# Shaping a nanobody against a response regulatory domain

The starting design is a nanobody that meets its target, a response regulatory domain-containing protein from Alphaproteobacteria, with all three CDR loops and part of its framework.

Target sequence: MQVLIVESSPEIGRLWQRHLERQGMSVSLVAGQDEALQKLQTTAPDLIVLDLVLGDGSAFAIADYANYRHPDTRVIFTTNSSFFSDGSIFQHVANACAFLPKEVDPEDLTAMVEHYGKAAS

Starting design: DVQLVESGGGLVQAGGSLRLSCAASGFTIIDNMMYWGRQAPGKGREWVSGITDRDGFTAYAKSVKGRFTISRDNAKNTLYLQMNNLKPEDTALYYCARQEPNDVLNIYWGQGTQVTVSS

Computed backbone of the complex, before any changes:
């Protein structure tokens, strides 16, 4: 299973990467939109773990590109817990399958990635 | 009409337990991702736990894992949160939420039930 993590926090991204790799997944970690799009030009991941609030770029632009370029790729969005107070973004995202805060237990994130990544294949 | 009605909140001492209920109508909970969230005074709303559609995979915030258990009764169309070993920092208004699979960013929230944990 190939997973792309798009996460601007290197501490969080490396934590998730270690948990997923421990389960035998092949993981790429990038920090923003430009790196994510470059990776998606050459690689078709089974699943993207995608930070909704990027410091540099747009999560929706990445998801739209993935849907166009790799229609079987699924997306799990992540964000900080404060987004639940905002309620501001309503958008249909055809390849989205889950929405998790970054406060999720990494073992639970891993289980969801394994589940939804297999469903994509 | 989509409706979520939370109940089971109250005042409890630290170390105690409560079970929250969320009665859903206007949709079937097994076909949706369901959440519990909470909001303490002066803070933003925090995700607490979720359960996926049909397969029922559960996920928890690190701060509550091992103490809280999300579950559902599909026949009663009701979501539950069993809260054990409660701490004062668990004091918050607790909300049930529903998310359709393809409208990930459109979350429908209930009105909430108050949980107060005294030391």

Numbering is sequential along each chain, not an antibody scheme. CDR2 lies along the target helix bearing A111, M112, H115 and Y116. CDR1 meets the target strand around F99, and CDR3 reaches a hydrophobic patch that includes target L52 and F77. All structures and outcomes here are computed rather than measured, with effects on binding inferred from modelled complexes.

Each design changes binder residues in the current lead, initially the starting design.

## CDR3 and the edge of CDR2

What happens with A59G in CDR2 plus P101N and N106E in CDR3?

Prediction: The modelled interface deteriorates sharply. Originally, binder A59 rests against target D108, binder N106 against target F90, and binder P101 grazes target A96. The altered nanobody cannot be placed reliably, so contacts cannot show which change is responsible.

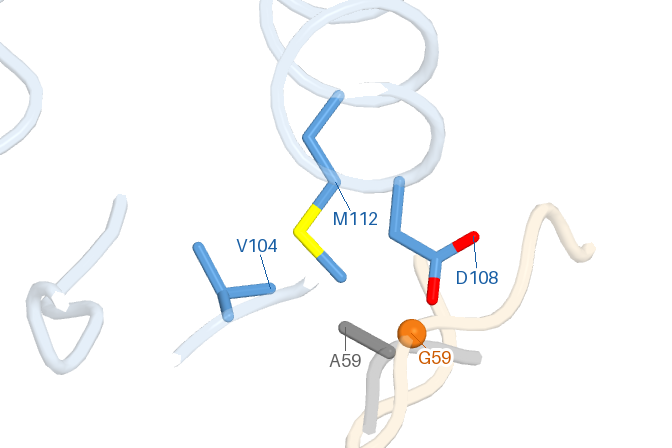
A59G near target V104, D108 and M112, with the old side chain gray, the new one orange and target residues blue. Each close-up shows one of several predicted models, with close polar atoms joined by dashes; the text follows the consensus of the predictions, so the two can differ.

How does CDR3 respond to V104Y and L105G?

Prediction: The modelled interface improves, making this the current lead. Valine contacted target F77 and F99, and leucine target L52 and I89, whereas their replacements only skim the region around target Q91. The nanobody shifts, and its framework W47 gains target L100 and a hydrogen bond to the target F99 backbone. Repositioning may outweigh the lost packing.

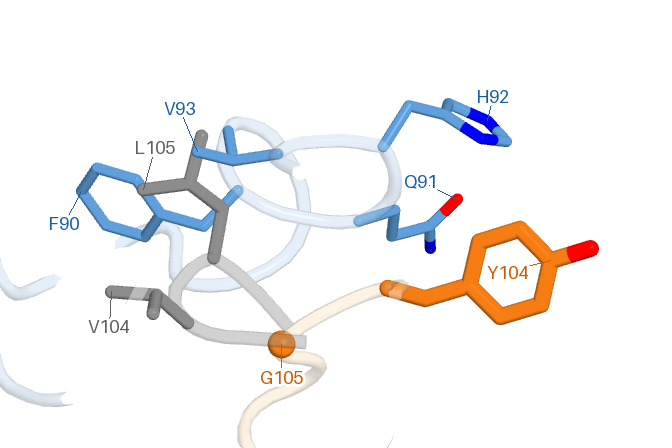
V104Y and L105G beside target F90, Q91, H92 and V93, with the old binder overlaid on the new pose.

What does Q99S do in CDR3?

Prediction: It is expected to diminish binding greatly. Glutamine lies against target F99 and hydrogen-bonds to the backbone of target A96. Serine holds no lasting contact, probably because it is too short.

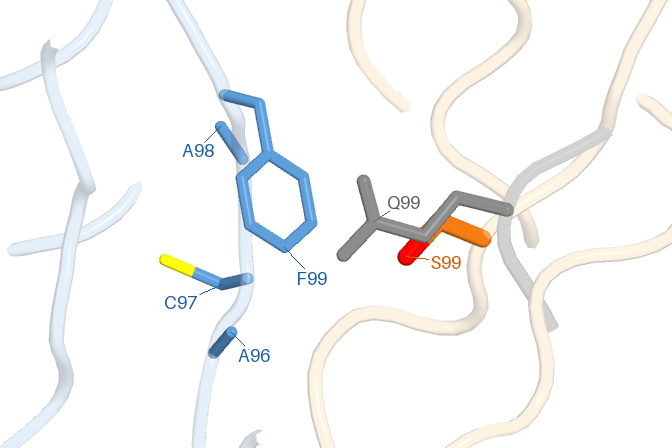
Q99S beside target A96, C97, A98 and F99.

## The loops around the target's strand and helix

What follows from Y35N in CDR1 with D55E in CDR2?

Prediction: The modelled interface deteriorates badly. Glutamate preserves aspartate's contacts with target H115. Asparagine still touches target F84 but lacks tyrosine's hydrogen bond to the target F99 backbone, and the pose moves. Position 35 is the likelier cause, though neither change is isolated.

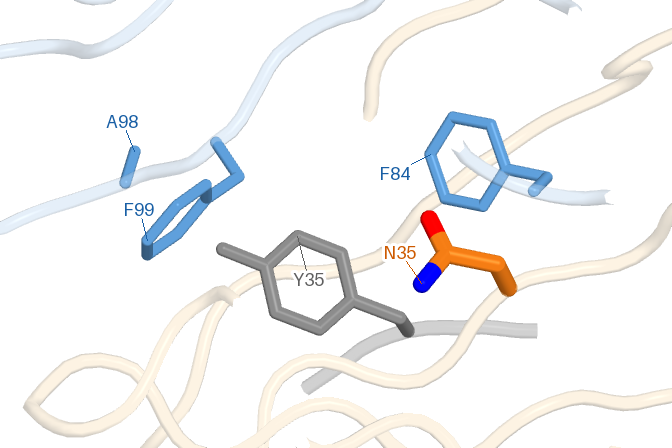
Y35N near target F84, A98 and F99.

How does Y35M fare alongside F57R and T58L in CDR2?

Prediction: The trio is predicted to diminish binding. Methionine loses tyrosine's contacts with target F84 and F99. Arginine trades packing against target H115 for a salt bridge with target E114, while binder position 58 stays peripheral. The new charge pair apparently cannot offset the losses.

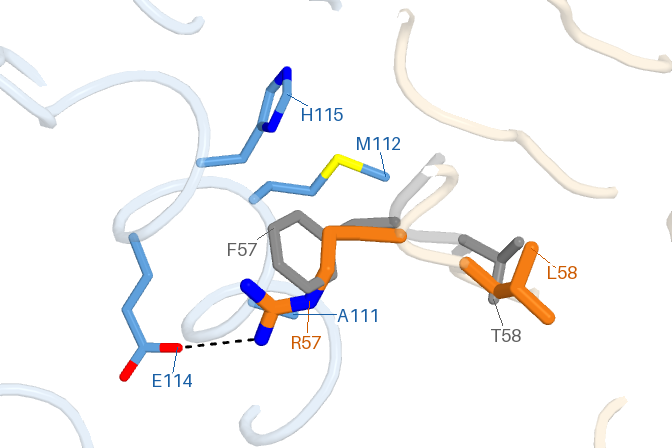
F57R and T58L by target A111, M112, E114 and H115.

What about Y104I and N106T in CDR3?

Prediction: The modelled interface deteriorates. Isoleucine settles among target L52, F60, F77 and F99, while threonine, like asparagine, only brushes the target. The pose shifts, however, costing binder W47 its contacts with target F99 and L100. Better local packing may carry a price elsewhere.

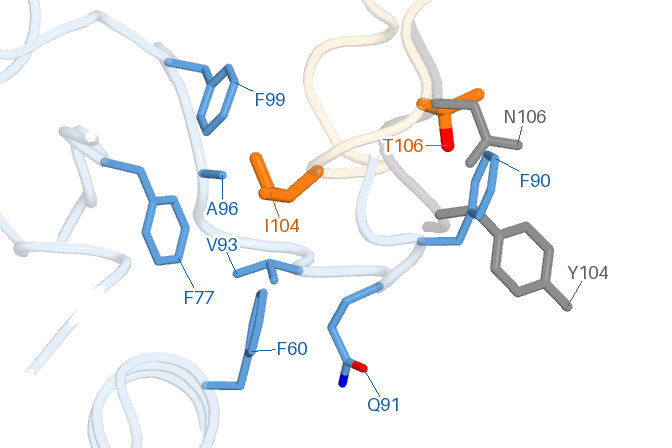
Y104I and N106T among target F60, F77, F90 and F99, with the old binder overlaid on the new pose.

What is the effect of Y35F alone in CDR1?

Prediction: Computed binding diminishes steeply, and no dependable pose emerges. Phenylalanine lacks only the hydroxyl that bonds to the target F99 backbone, suggesting that this group helps position the current lead.

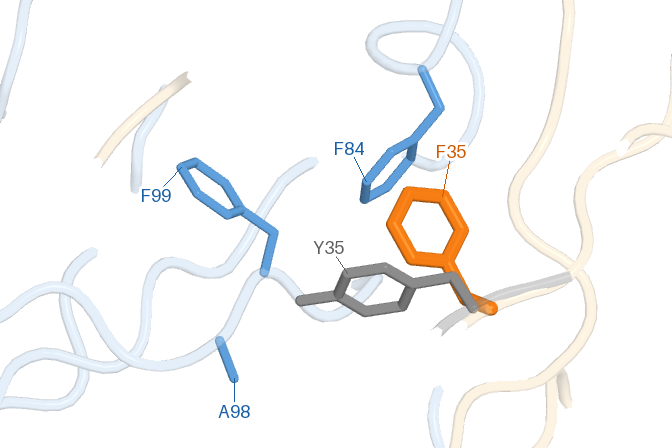
Y35F near target F84, A98 and F99.

And M33H, also in CDR1?

Prediction: This change is predicted to boost binding and joins the current lead. Methionine touched target M112, whereas histidine lies against target F99. As the pose adjusts, binder T52 hydrogen-bonds to target Y116 and binder F57 reaches target M112. Binder Y35 loses its backbone bond, so that bond seems dispensable in this arrangement.

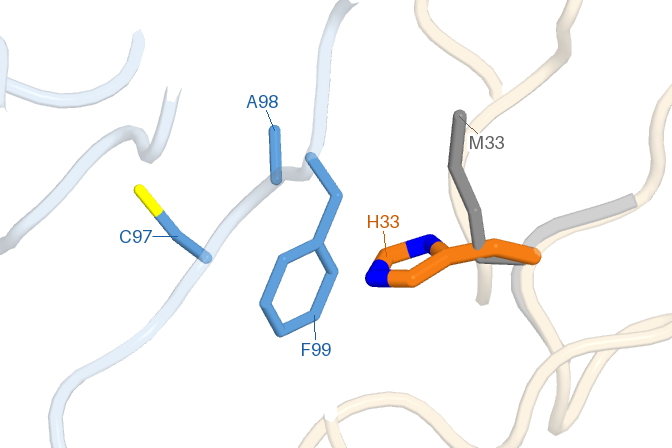
M33H beside target C97, A98 and F99, with the old binder overlaid on the new pose.

## The helix face and the hydrophobic patch

What comes of pairing F57I in CDR2 with D103N in CDR3?

Prediction: The modelled interface deteriorates. Isoleucine exchanges target A111 for Y116, and asparagine touches target H92 without aspartate's hydrogen bond. Neighbouring binder N102 also loses bonds to the backbone of target V93 and A96, so a loosened CDR3 may be responsible.

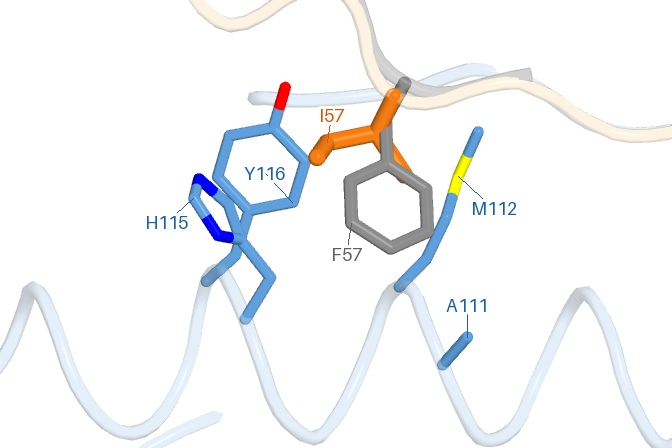
F57I against target A111, M112, H115 and Y116.

What if F57I comes with T52F in CDR2 and Y104V in CDR3?

Prediction: The modelled interface improves, and all three enter the current lead. Phenylalanine gives up threonine's bond to target Y116 but covers target A98, L100 and M112, while binder D53 takes over bonding to Y116. Isoleucine spans target A111, M112, H115 and Y116.

Binder Y104 by now reaches target L52, F60 and F99, and valine adds target F77 and V93. A closer nonpolar fit at both sites plausibly helps, but no single change can claim the gain.

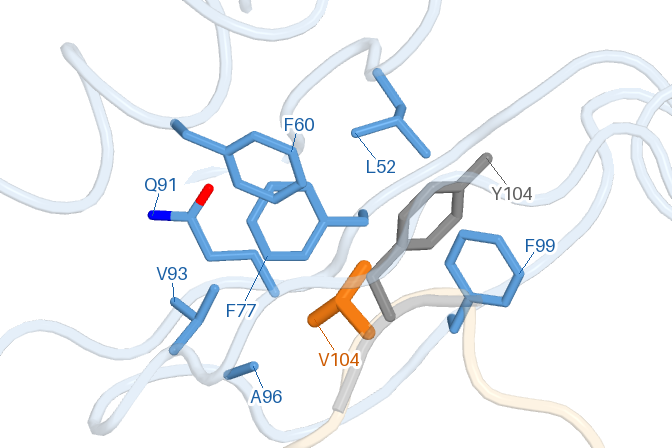
Y104V among target L52, F60, F77, V93 and F99.

How does P101F in CDR3 compare?

Prediction: Expected binding is essentially unchanged. Both residues merely graze target A96, so the aromatic ring seems to find little to bury against.

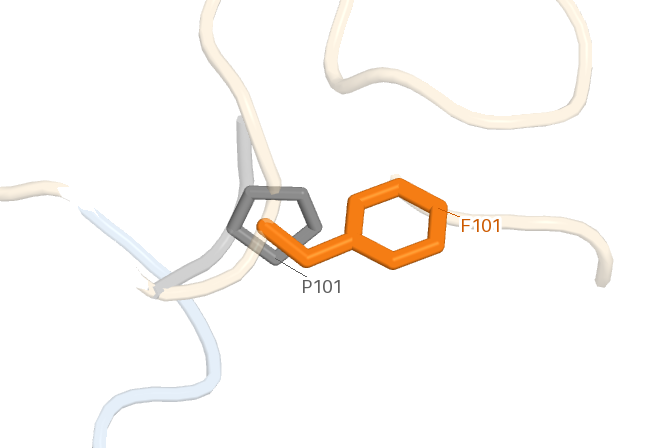
P101F, with no target residue near enough to draw.

What results from A59G in CDR2 with D103N and G105L in CDR3?

Prediction: The modelled interface deteriorates severely. Leucine gains target L52, F60 and F99, but binder position 59 nearly lets go of target D108, and position 103 loses its bond to target H92. Binder N102 sheds bonds to the target backbone too. These losses may outweigh the added packing.

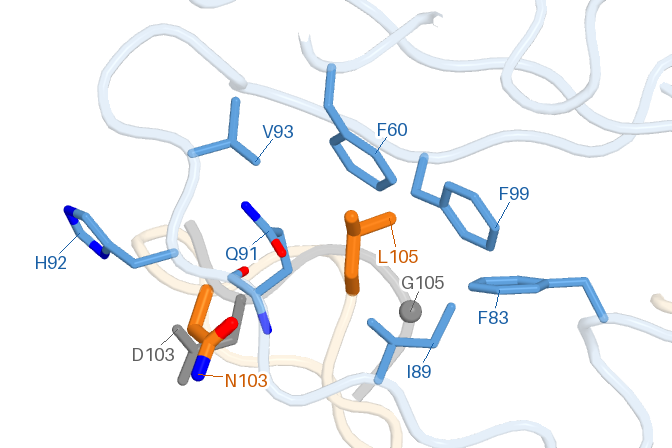
G105L and D103N near target F60, F83, I89, H92 and F99.

What does I57W do in CDR2?

Prediction: It is predicted to diminish binding strongly. Of isoleucine's partners along the target helix, tryptophan retains only A111. Its double ring is probably too bulky to sit there.

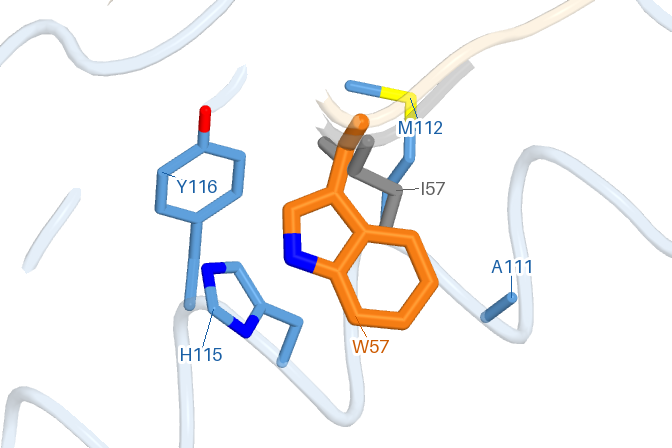
I57W beside target A111, M112, H115 and Y116.

How do H33Q, F52T and G105L, one in each CDR, fare together?

Prediction: Modelled binding diminishes sharply. Glutamine swaps histidine's bond to the target C97 backbone for one to target Y116, and threonine loses target A98 and L100. Leucine again enters the hydrophobic patch, at the expense of glycine's backbone bond to target S88. Weaker contact with the strand may contribute.

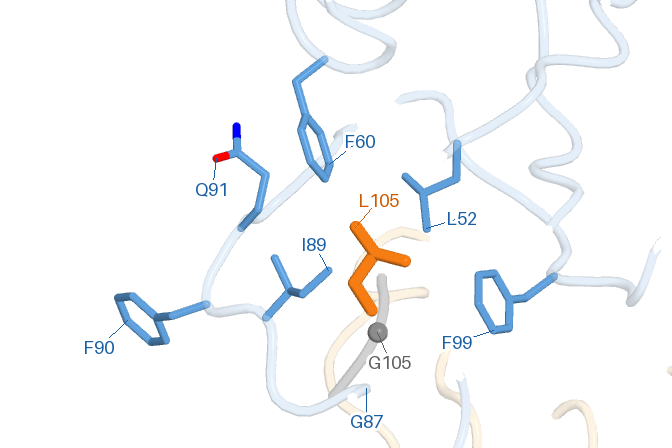
G105L among target L52, F60, I89 and F99.

## Target loops, strand and helix

What happens with D53N in CDR2 plus N102P and G105K in CDR3?

Prediction: The modelled interface deteriorates greatly. Proline has neither a backbone NH nor a side-chain amide, and the bonds from binder position 102 to target V93, A94 and A96 vanish. Binder position 53 also loses its bond to target Y116, while lysine touches target F90 instead of bonding to S88. Any of these could contribute.

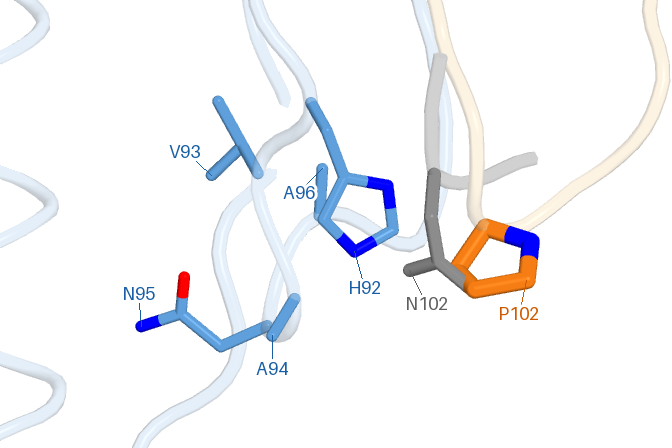
N102P beside target H92, V93, A94 and A96.

What about I57M in CDR2?

Prediction: The modelled interface holds about level. Methionine keeps target A111, M112 and H115 but not Y116, suggesting that a flexible nonpolar chain can stand in. The current lead retains isoleucine.

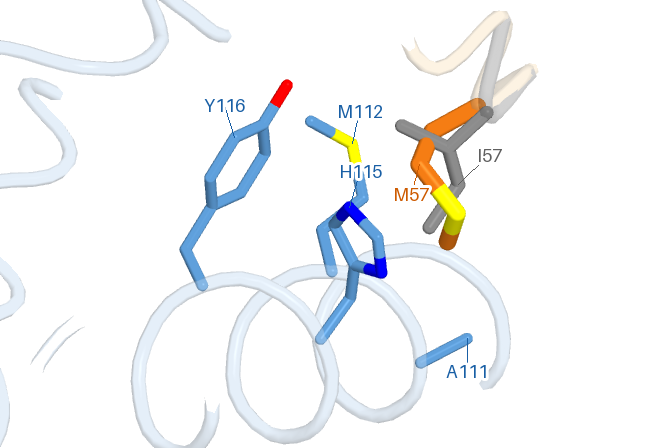
I57M beside target A111, M112, H115 and Y116.

And I57Y?

Prediction: Tyrosine is expected to diminish binding considerably. It touches and hydrogen-bonds to target H115 but abandons target A111, M112 and Y116. A polar bond appears to be a poor exchange for broad packing here.

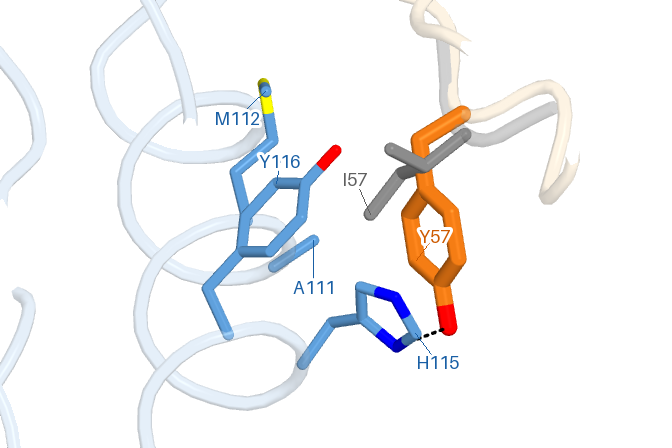
I57Y beside target A111, M112, H115 and Y116.

How does CDR1 respond to H33I?

Prediction: Computed binding stays much the same, and histidine is kept. Isoleucine cannot make the side-chain bond to the target C97 backbone and only brushes the strand, so that bond seems to matter little.

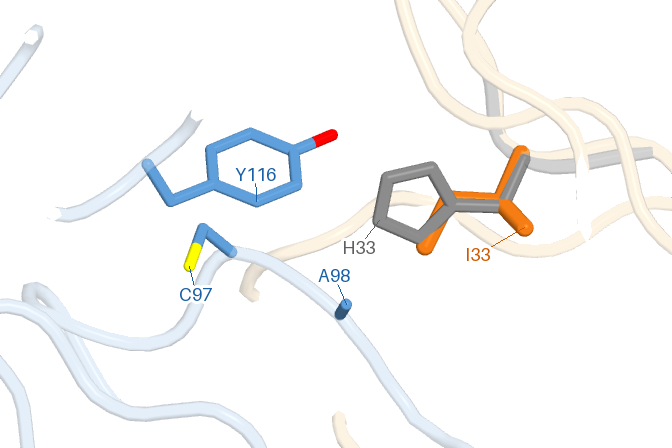
H33I near target C97, A98 and Y116.

What follows from D55G in CDR2 with D103N and N106D in CDR3?

Prediction: The modelled interface is about as good as before, and the current lead stands. Glycine loses target H115, asparagine trades a bond to target H92 for contact with F90, and position 106 stays against that same target ring. The lost polar contacts appear dispensable in this combination.

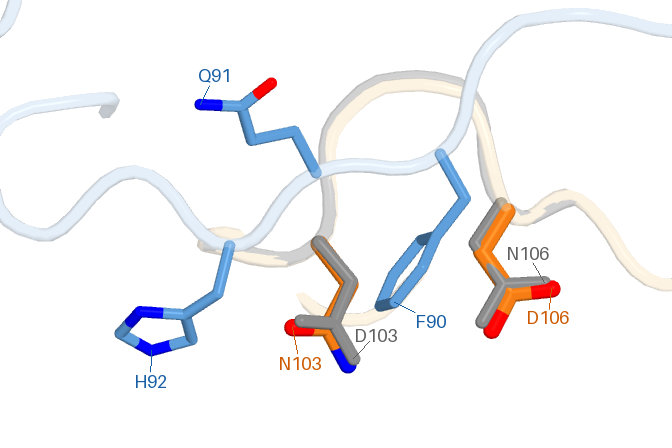
D103N and N106D near target F90, Q91 and H92.

## The whole interface

The best design overall carries M33H, T52F, F57I and L105G, with position 104 back to valine. It is predicted to bind far better than the start, in a confidently modelled pose.

Final design: DVQLVESGGGLVQAGGSLRLSCAASGFTIIDNHMYWGRQAPGKGREWVSGIFDRDGITAYAKSVKGRFTISRDNAKNTLYLQMNNLKPEDTALYYCARQEPNDVGNIYWGQGTQVTVSS

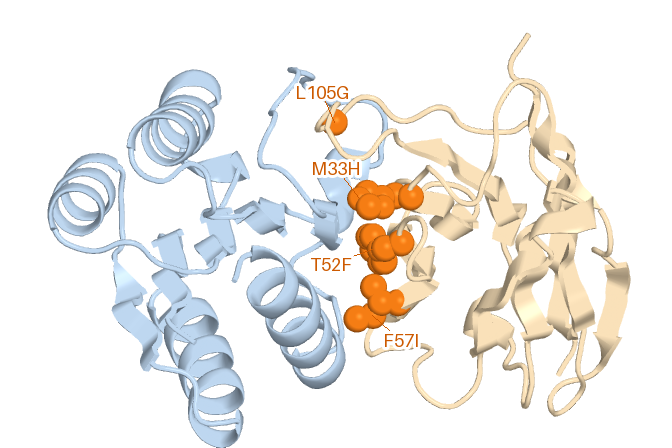
The final complex, with the target pale blue, the binder pale orange and side chains that differ from the start as orange spheres.

What does this target want from a binder?

The predictions favor nonpolar packing at two sites. Against the target's helix and adjoining strand, they favor binder F52 with isoleucine or methionine at 57. In the hydrophobic patch, they favor binder V104 followed by glycine. Binder N102 ties CDR3 to the target backbone, while Y35, Q99 and framework W47 supply packing worth preserving, and K65 pairs with target D105 and D108. Binder positions 33, 55 and 101 look more forgiving.

The models disfavor tryptophan or tyrosine at binder position 57, serine at 99 and replacing Y35. Combinations containing A59G, N102P or G105L also fare poorly, so new contacts should be weighed against those they displace.